# Fitting a minibinder to a DUF4406 domain protein

The site on this bacterial DUF4406 domain-containing protein posed a problem of mixed chemistry. On a largely helical surface, arginines and acidic residues lay close to methionine, leucine and alanine. An 85-residue minibinder had to cover the nonpolar groups while accommodating both kinds of charge.

Target sequence: MLYYTLATFSKTADMIIGVAGPYSADTEAQRQANLNRLNEAAAILLAKGHIPLIGINAALPVVDAAHVPDRYQAIMDISMAVIDKCEALLLIAESRGANMERDHILAKGLPVYYSIEEIPDRKI

Starting binder: KLSAKEKLELLVKLVKKLAEEKFGKDNPEAKKRFYALLRNFEKDAESMSGEELEAFVEFFVNIFASLFEKHGIDAEPKFKEVLKQ

Backbone model:
């Protein structure tokens, strides 16, 4: 069965793209707005035919359930592990954690995009 | 015993020294990449202190040790020597 033949048939290779940007803020409303920005950017990448991953989205439910001693470090460890599996990164804005993820990707010799317009559509 | 800030200063100097020795005029693209990444790390560290800077020093070592290894250079023992300080 060629279940995803049309989805995988492309003249431009799809990518697993990390989406990095600010999360931490003084208010829950701003933290939620930061998550919305990440999700909105990821949704556009998905529409372009790529596989978006957001490290903070993987981290928060786990860390909230685990009640760990160092919340920030646990979030960064999980987020970085997700980003390490990516083939590229979209940096939507700078922050301490997002910059570390960017530099991790740069050190692997992989591309960092600074705007969605730089990222080509996957052709079907 | 050195602070995280002092360790980072030594690590930065060590990365610059190794990049000059190994890439000098033979691989200017690698040298530029190392220096560009080093500038990013120095900028990020400016706002860090205490435990966060200690964790950042470990991140620095992991990144640059891996990067040198990709170029066939085993820098980890030299980095570990600084961390012992």

All structures and shifts in binding described here were computed, not measured. Each design was compared with the parent sequence, meaning the best binder up to that point.

## The polar center and its surroundings

The first design was N40E/D44K, in the binder's second helix. Asn40 had packed against and hydrogen-bonded to target Asp103. Binder Asp44 had a hydrogen bond to target Asn99 and a salt bridge to Arg102, though it also lay near the like-charged Asp103. This form was predicted to grip the target less tightly. No reliable bound structure emerged, perhaps because the changes set acid against acid and base against base.

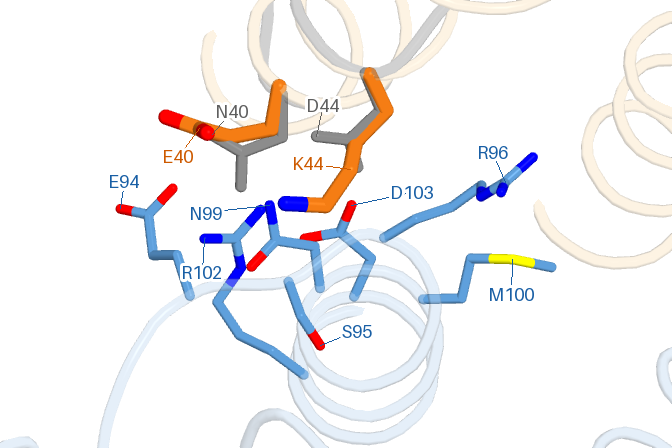
N40E/D44K overlaid on the parent's pose near target Asn99, Arg102 and Asp103, with old side chains gray, new ones orange and target residues blue. Only one of the repeated predictions is pictured each time, with dashes for its possible hydrogen bonds; the discussion ignores those that don't recur across predictions.

D44H/F56Q replaced the same aspartate along with Phe56, a third-helix residue that grazed target Met100. In this variant, the modelled hold on the target was much weaker. Its placement was uncertain, but histidine could not have supplied the negative charge that paired with target Arg102.

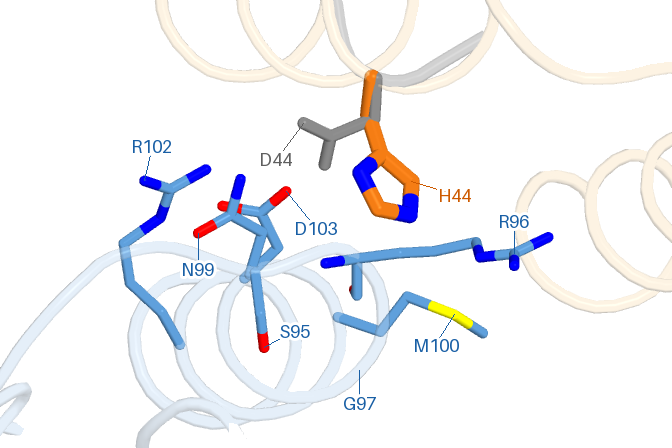
D44H laid onto the parent's pose beside target Asn99, Arg102 and Asp103.

A55N/K70L altered the third helix, where Ala55 brushed target Gln73 and Lys70 brushed target Ala107 and Lys108. Compared with the parent sequence, it was predicted to reduce affinity sharply. No dependable pose was found, and such faint original contacts did not explain the loss.

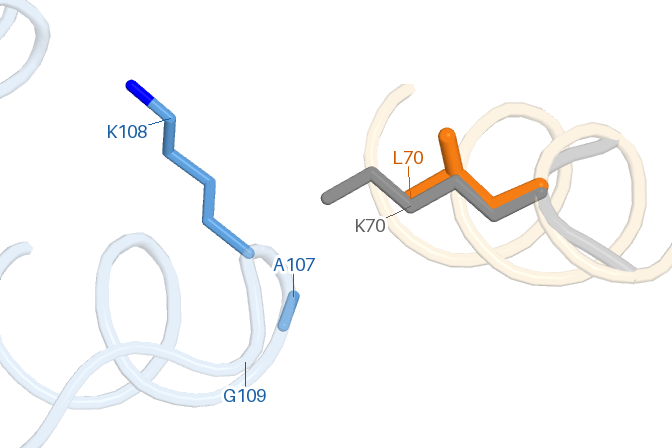
K70L laid onto the parent's pose near target Ala107, Lys108 and Gly109.

L37F/D44F put aromatic rings in place of Asp44 and of Leu37, which rested on target Asp103 and Ala107. With these changes, the complex was expected to be far less stable. The binding mode was unresolved. Phenylalanine could make neither of the aspartate's polar bonds, and it may have been too bulky at 37.

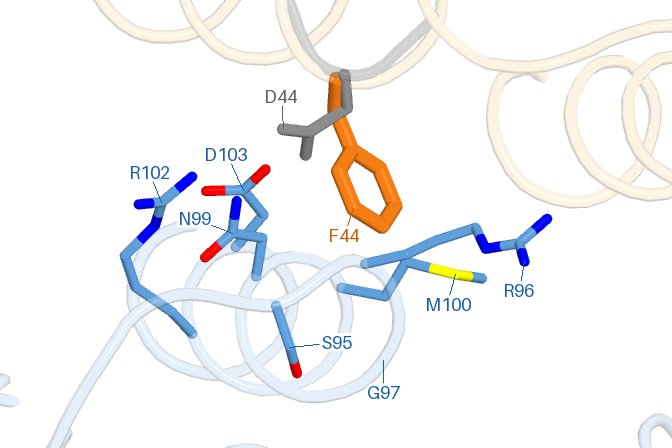
D44F overlaid on the parent's pose near target Asn99, Arg102 and Asp103.

N40L/L67M exchanged Asn40, the partner of target Asp103, and Leu67, which just reached target Ala107. Set against the parent sequence, its predicted binding came out far worse. The model was too uncertain to show contacts. Leucine is close to asparagine in size but cannot donate a side-chain hydrogen bond, which may have left the target's carboxylate unsatisfied.

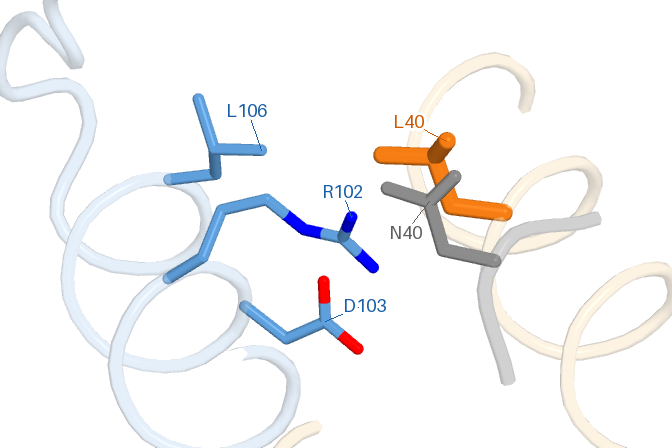
N40L with target Arg102, Asp103 and Leu106.

D44Y/L67F placed rings at the salt-bridging Asp44 and at Leu67, on the fringe of target Ala107. The computed verdict was that binding worsened greatly, and no trustworthy pose remained. Tyrosine can hydrogen-bond, but its neutral, bulky side chain was probably a poor substitute for a short carboxylate.

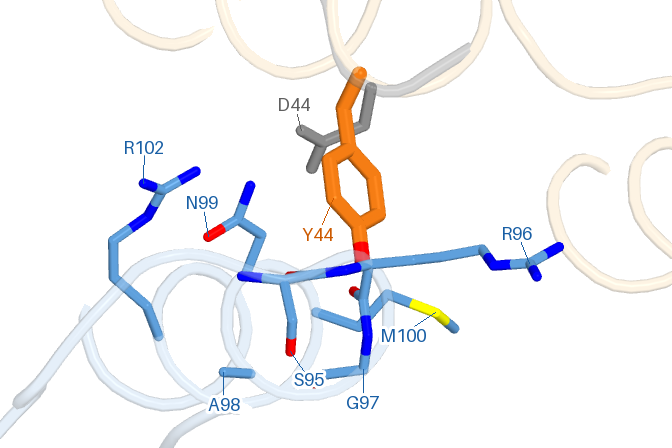
D44Y laid onto the parent's pose near target Arg96, Asn99 and Arg102.

## The face along target His104 and Ala107

L37H/I63S made two nonpolar binder residues polar: Leu37, on target Asp103 and Ala107, and Ile63, on target His104. This form was predicted to grip the target far less tightly. It could not be placed with confidence, plausibly because both helices had lost hydrophobic packing surface.

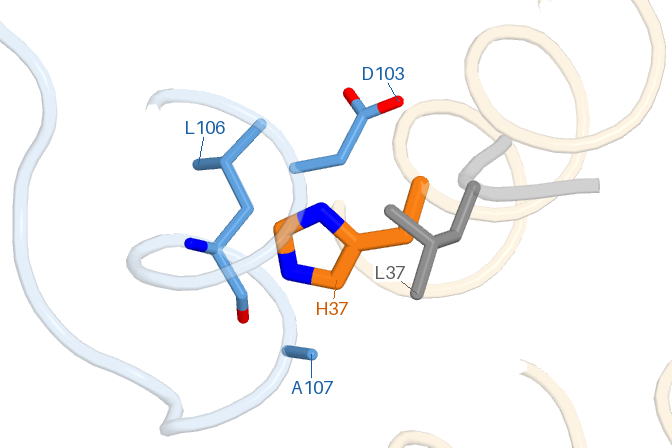
L37H with target Asp103, Leu106 and Ala107.

N40G/K70P removed the asparagine bonded to target Asp103 and the lysine that skimmed target Ala107 and Lys108. The variant's computed hold was much weaker, with no convincing bound arrangement. Besides the missing hydrogen-bond donor, glycine and proline both tend to destabilize helices, so the fold may have suffered.

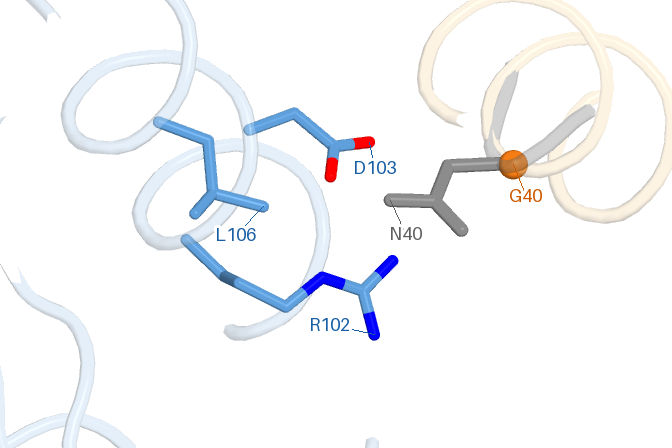
N40G overlaid on the parent's pose near target Arg102, Asp103 and Leu106.

K43R/L67M changed two peripheral binder residues: Lys43, in marginal contact with target Glu94, and Leu67, in marginal contact with target Ala107. The pair was predicted to enhance affinity greatly, and it became the parent sequence. Met67 now packed on target Ala107, perhaps through its longer, more flexible reach. Binder Arg43 lay near target Arg102 and binder Asp44 near target Glu94, both like-charge pairings that offered no explanation for the gain. Neither change was tested alone, but the result suggested that N40L had been the liability in N40L/L67M.

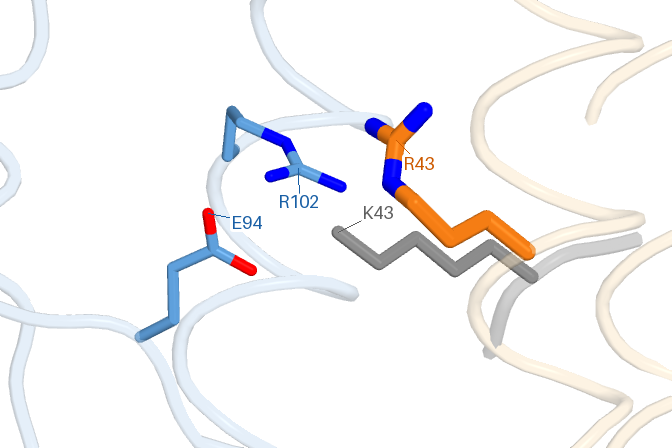
K43R with target Glu94 and Arg102.

## The methionines, Arg96 and the neighboring helix contacts

F41M/F59N replaced two binder rings, Phe41 against target Asp103 and Phe59 against target Met80 and Met100. Given these changes, the complex was expected to be much less stable. No pose was credible. A small polar asparagine probably could not cover the methionines, and Phe41 may also have supported the binder's core.

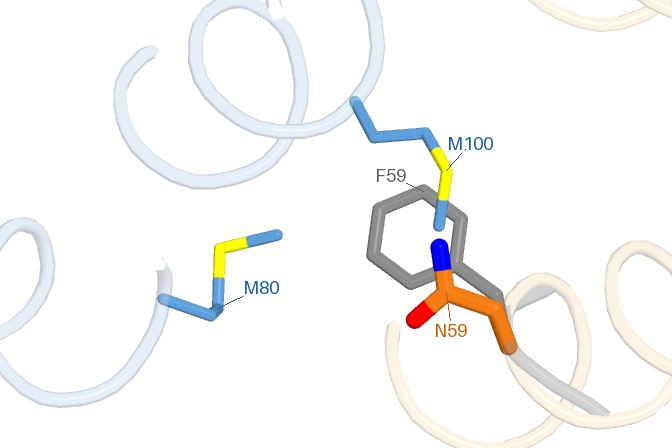
F59N laid onto the parent's pose beside target Met80 and Met100.

L37I/I63M kept both positions nonpolar. In the parent sequence, Leu37 touched target Asp103, Leu106 and Ala107, while Ile63 touched target His104 and Ala107. Predicted binding came out worse. Met63 added a contact with target Asp103, but binder Ile37 and Phe41 no longer packed there. Isoleucine's branch close to the backbone may have spoiled the fit at 37.

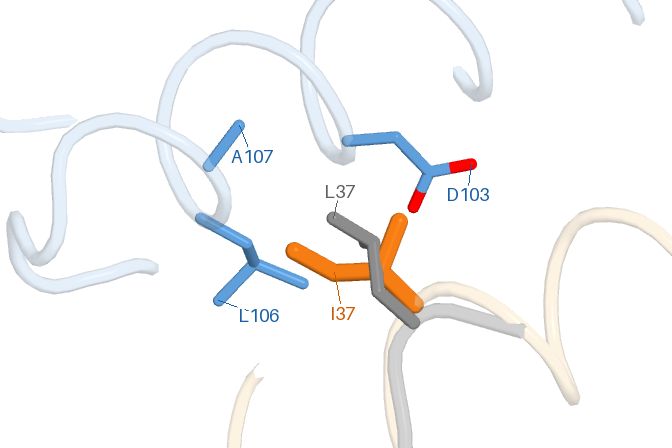
L37I with target Asp103, Leu106 and Ala107.

R43E/E52D reversed the charge of Arg43, near target Arg102, and shortened Glu52, which packed on target Arg96 and formed a salt bridge with it. By the computed verdict, binding worsened. Asp52 kept both interactions, while Glu43 found no lasting partner. The contacts left the decline unexplained, although simply removing a like-charge pairing had not sufficed to help.

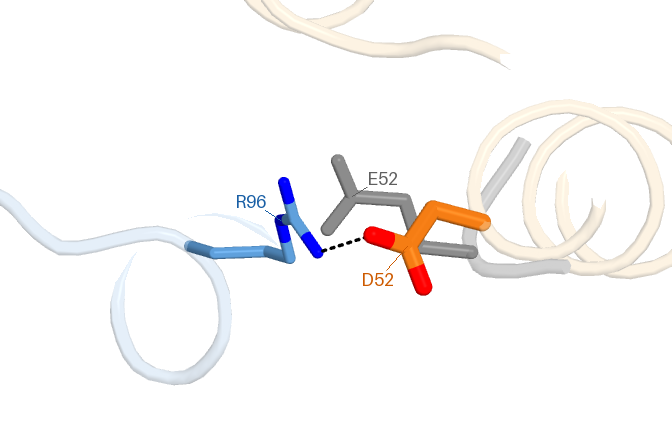
E52D with target Arg96.

M48K/F59I altered the binder's loop residue Met48, which lay against target Arg96, and Phe59, which covered target Met80 and Met100. This form was predicted to grip the target much less tightly, and its position was undetermined. Lysine may have repelled the arginine, while isoleucine lacked the broad ring that suits methionine packing.

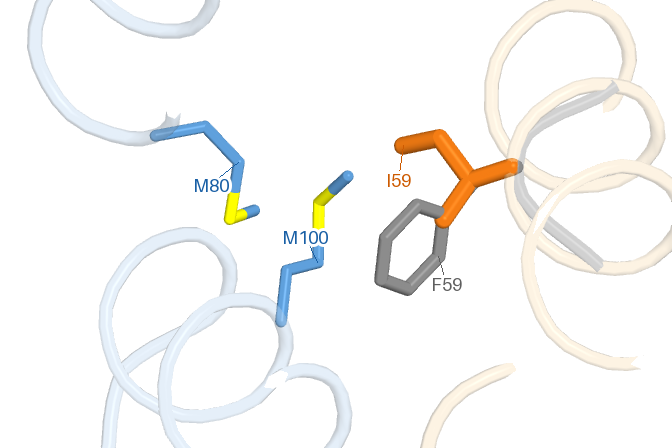
F59I overlaid on the parent's pose beside target Met80 and Met100.

## Around target Asp103, Leu106 and Ala107

R33H/L37A shortened two second-helix residues. Arg33 had hydrogen-bonded to the backbone of target Leu106 and Ala107, and Leu37 had packed on those residues and Asp103. The variant's modelled hold was far weaker. No secure pose was obtained, but histidine probably fell short of the backbone and alanine likely left a gap.

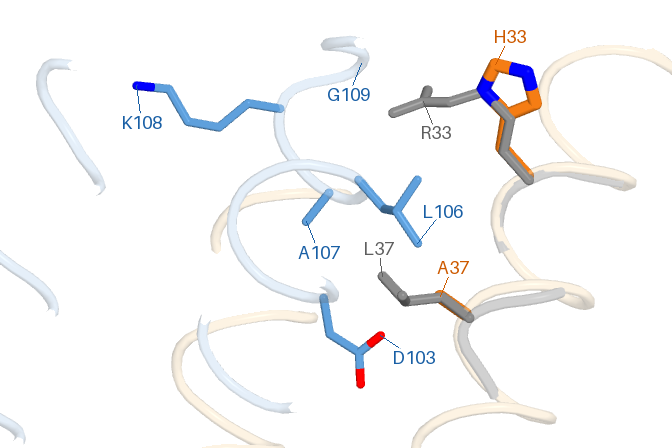
R33H/L37A laid onto the parent's pose near target Asp103, Leu106 and Ala107.

L37I/N40F changed that same leucine together with Asn40, the hydrogen-bond partner of target Asp103. Relative to the parent sequence, it was predicted to reduce affinity severely, and the complex was poorly defined. L37I had retained a pose alongside I63M, so suspicion fell mainly on placing a nonpolar ring against the target's carboxylate.

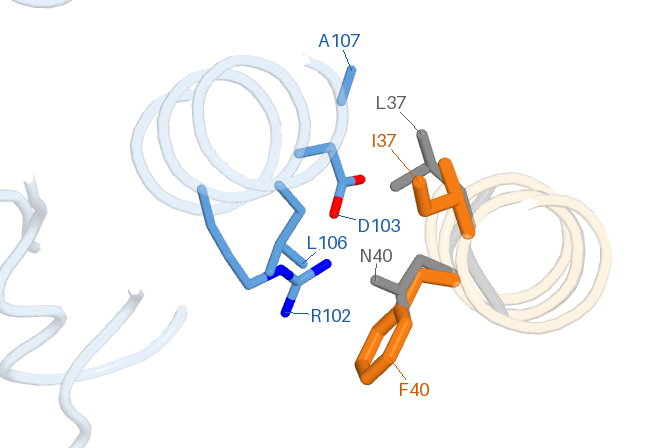
L37I/N40F overlaid on the parent's pose near target Arg102, Asp103, Leu106 and Ala107.

S47K/I63L replaced Ser47, which had no persistent target contact, and Ile63, which lay on target His104 and Ala107. With this pair, the complex was expected to be more stable, and the design became the parent sequence. Leu63 packed on target Asp103 and Ala107, Lys47 grazed target Glu94, and binder Phe59 lost its contact with target Met80. Leucine's shape or lysine's attraction to the glutamate could have helped, but the two were not separated.

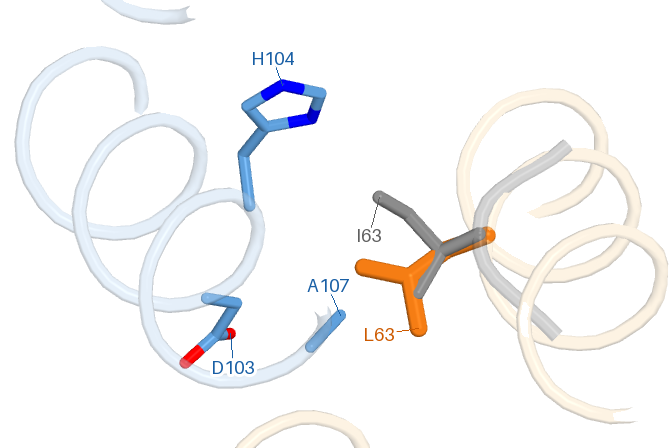
I63L with target Asp103, His104 and Ala107.

N40L/A55E exchanged Ala55, now without a steady target contact, and Asn40, which packed on target Arg102 and Asp103 and hydrogen-bonded to the latter. Predicted binding came out far worse than for the parent sequence. No reliable pose was found. As in every other replacement of Asn40, the side-chain donor was gone, though the new glutamate may also have contributed.

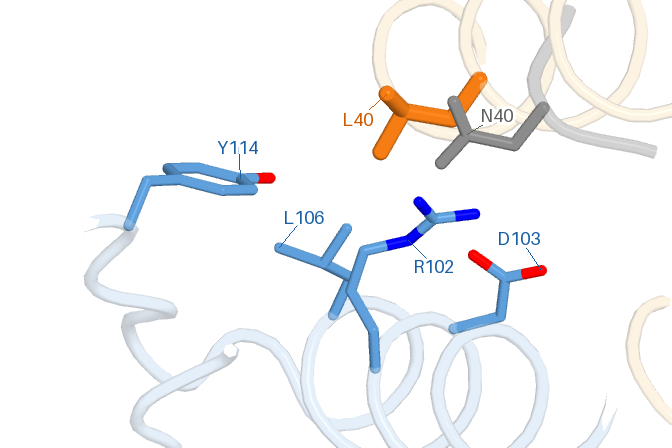
N40L with target Arg102, Asp103 and Leu106.

F59H/L63T introduced polar groups at Phe59, on target Met100, and at Leu63, on target Asp103 and Ala107. The computed verdict was greatly worsened binding, with no believable docked structure. Like F59N and I63S, these changes probably eroded the third helix's nonpolar face.

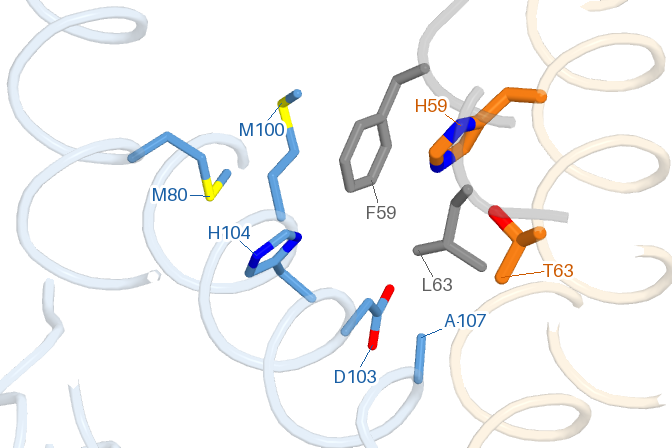
F59H/L63T with target Met80, Met100, Asp103, His104 and Ala107.

## What this target wants from a binder

The best design carried K43R/S47K/I63L/L67M. It had a confidently modelled interface and was predicted to bind far better than the starting binder.

Final binder: KLSAKEKLELLVKLVKKLAEEKFGKDNPEAKKRFYALLRNFERDAEKMSGEELEAFVEFFVNLFASMFEKHGIDAEPKFKEVLKQ

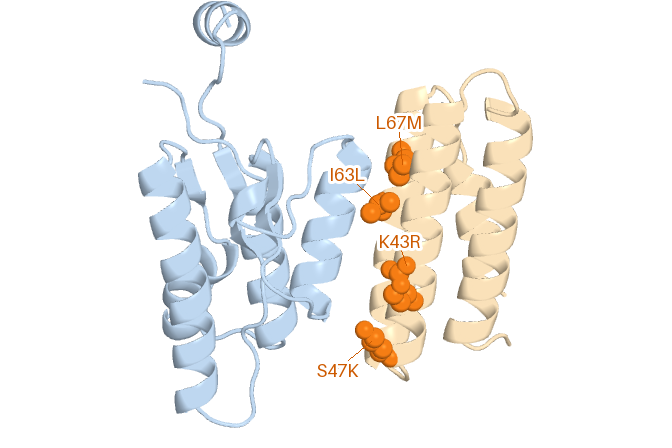
The final complex, with the target pale blue, the binder pale orange and side chains that differ from the start as orange spheres.

Because changes always came in pairs, the preferences at single positions remain inferences. The predictions favored a compact polar center, with binder Asn40 donating a hydrogen bond to target Asp103 and binder Asp44 engaging target Asn99 and Arg102. Every design that replaced either residue fared worse.

Around that center, they favored nonpolar side chains of particular shapes: binder Leu37 on target Asp103, Leu106 and Ala107, Phe59 on target Met100, and Leu63 and Met67 against target Ala107. Target Arg96 was met by the binder's nonpolar Met48 and acidic Glu52. Basic residues at binder positions 43 and 47 accompanied the gains, although their own contributions were unclear.

The predictions argued against aromatic or basic residues at binder position 44, losing the donor at 40, and small or polar replacements at 37, 59 and 63. The modelled gains came from conservative or peripheral changes that left the polar center intact.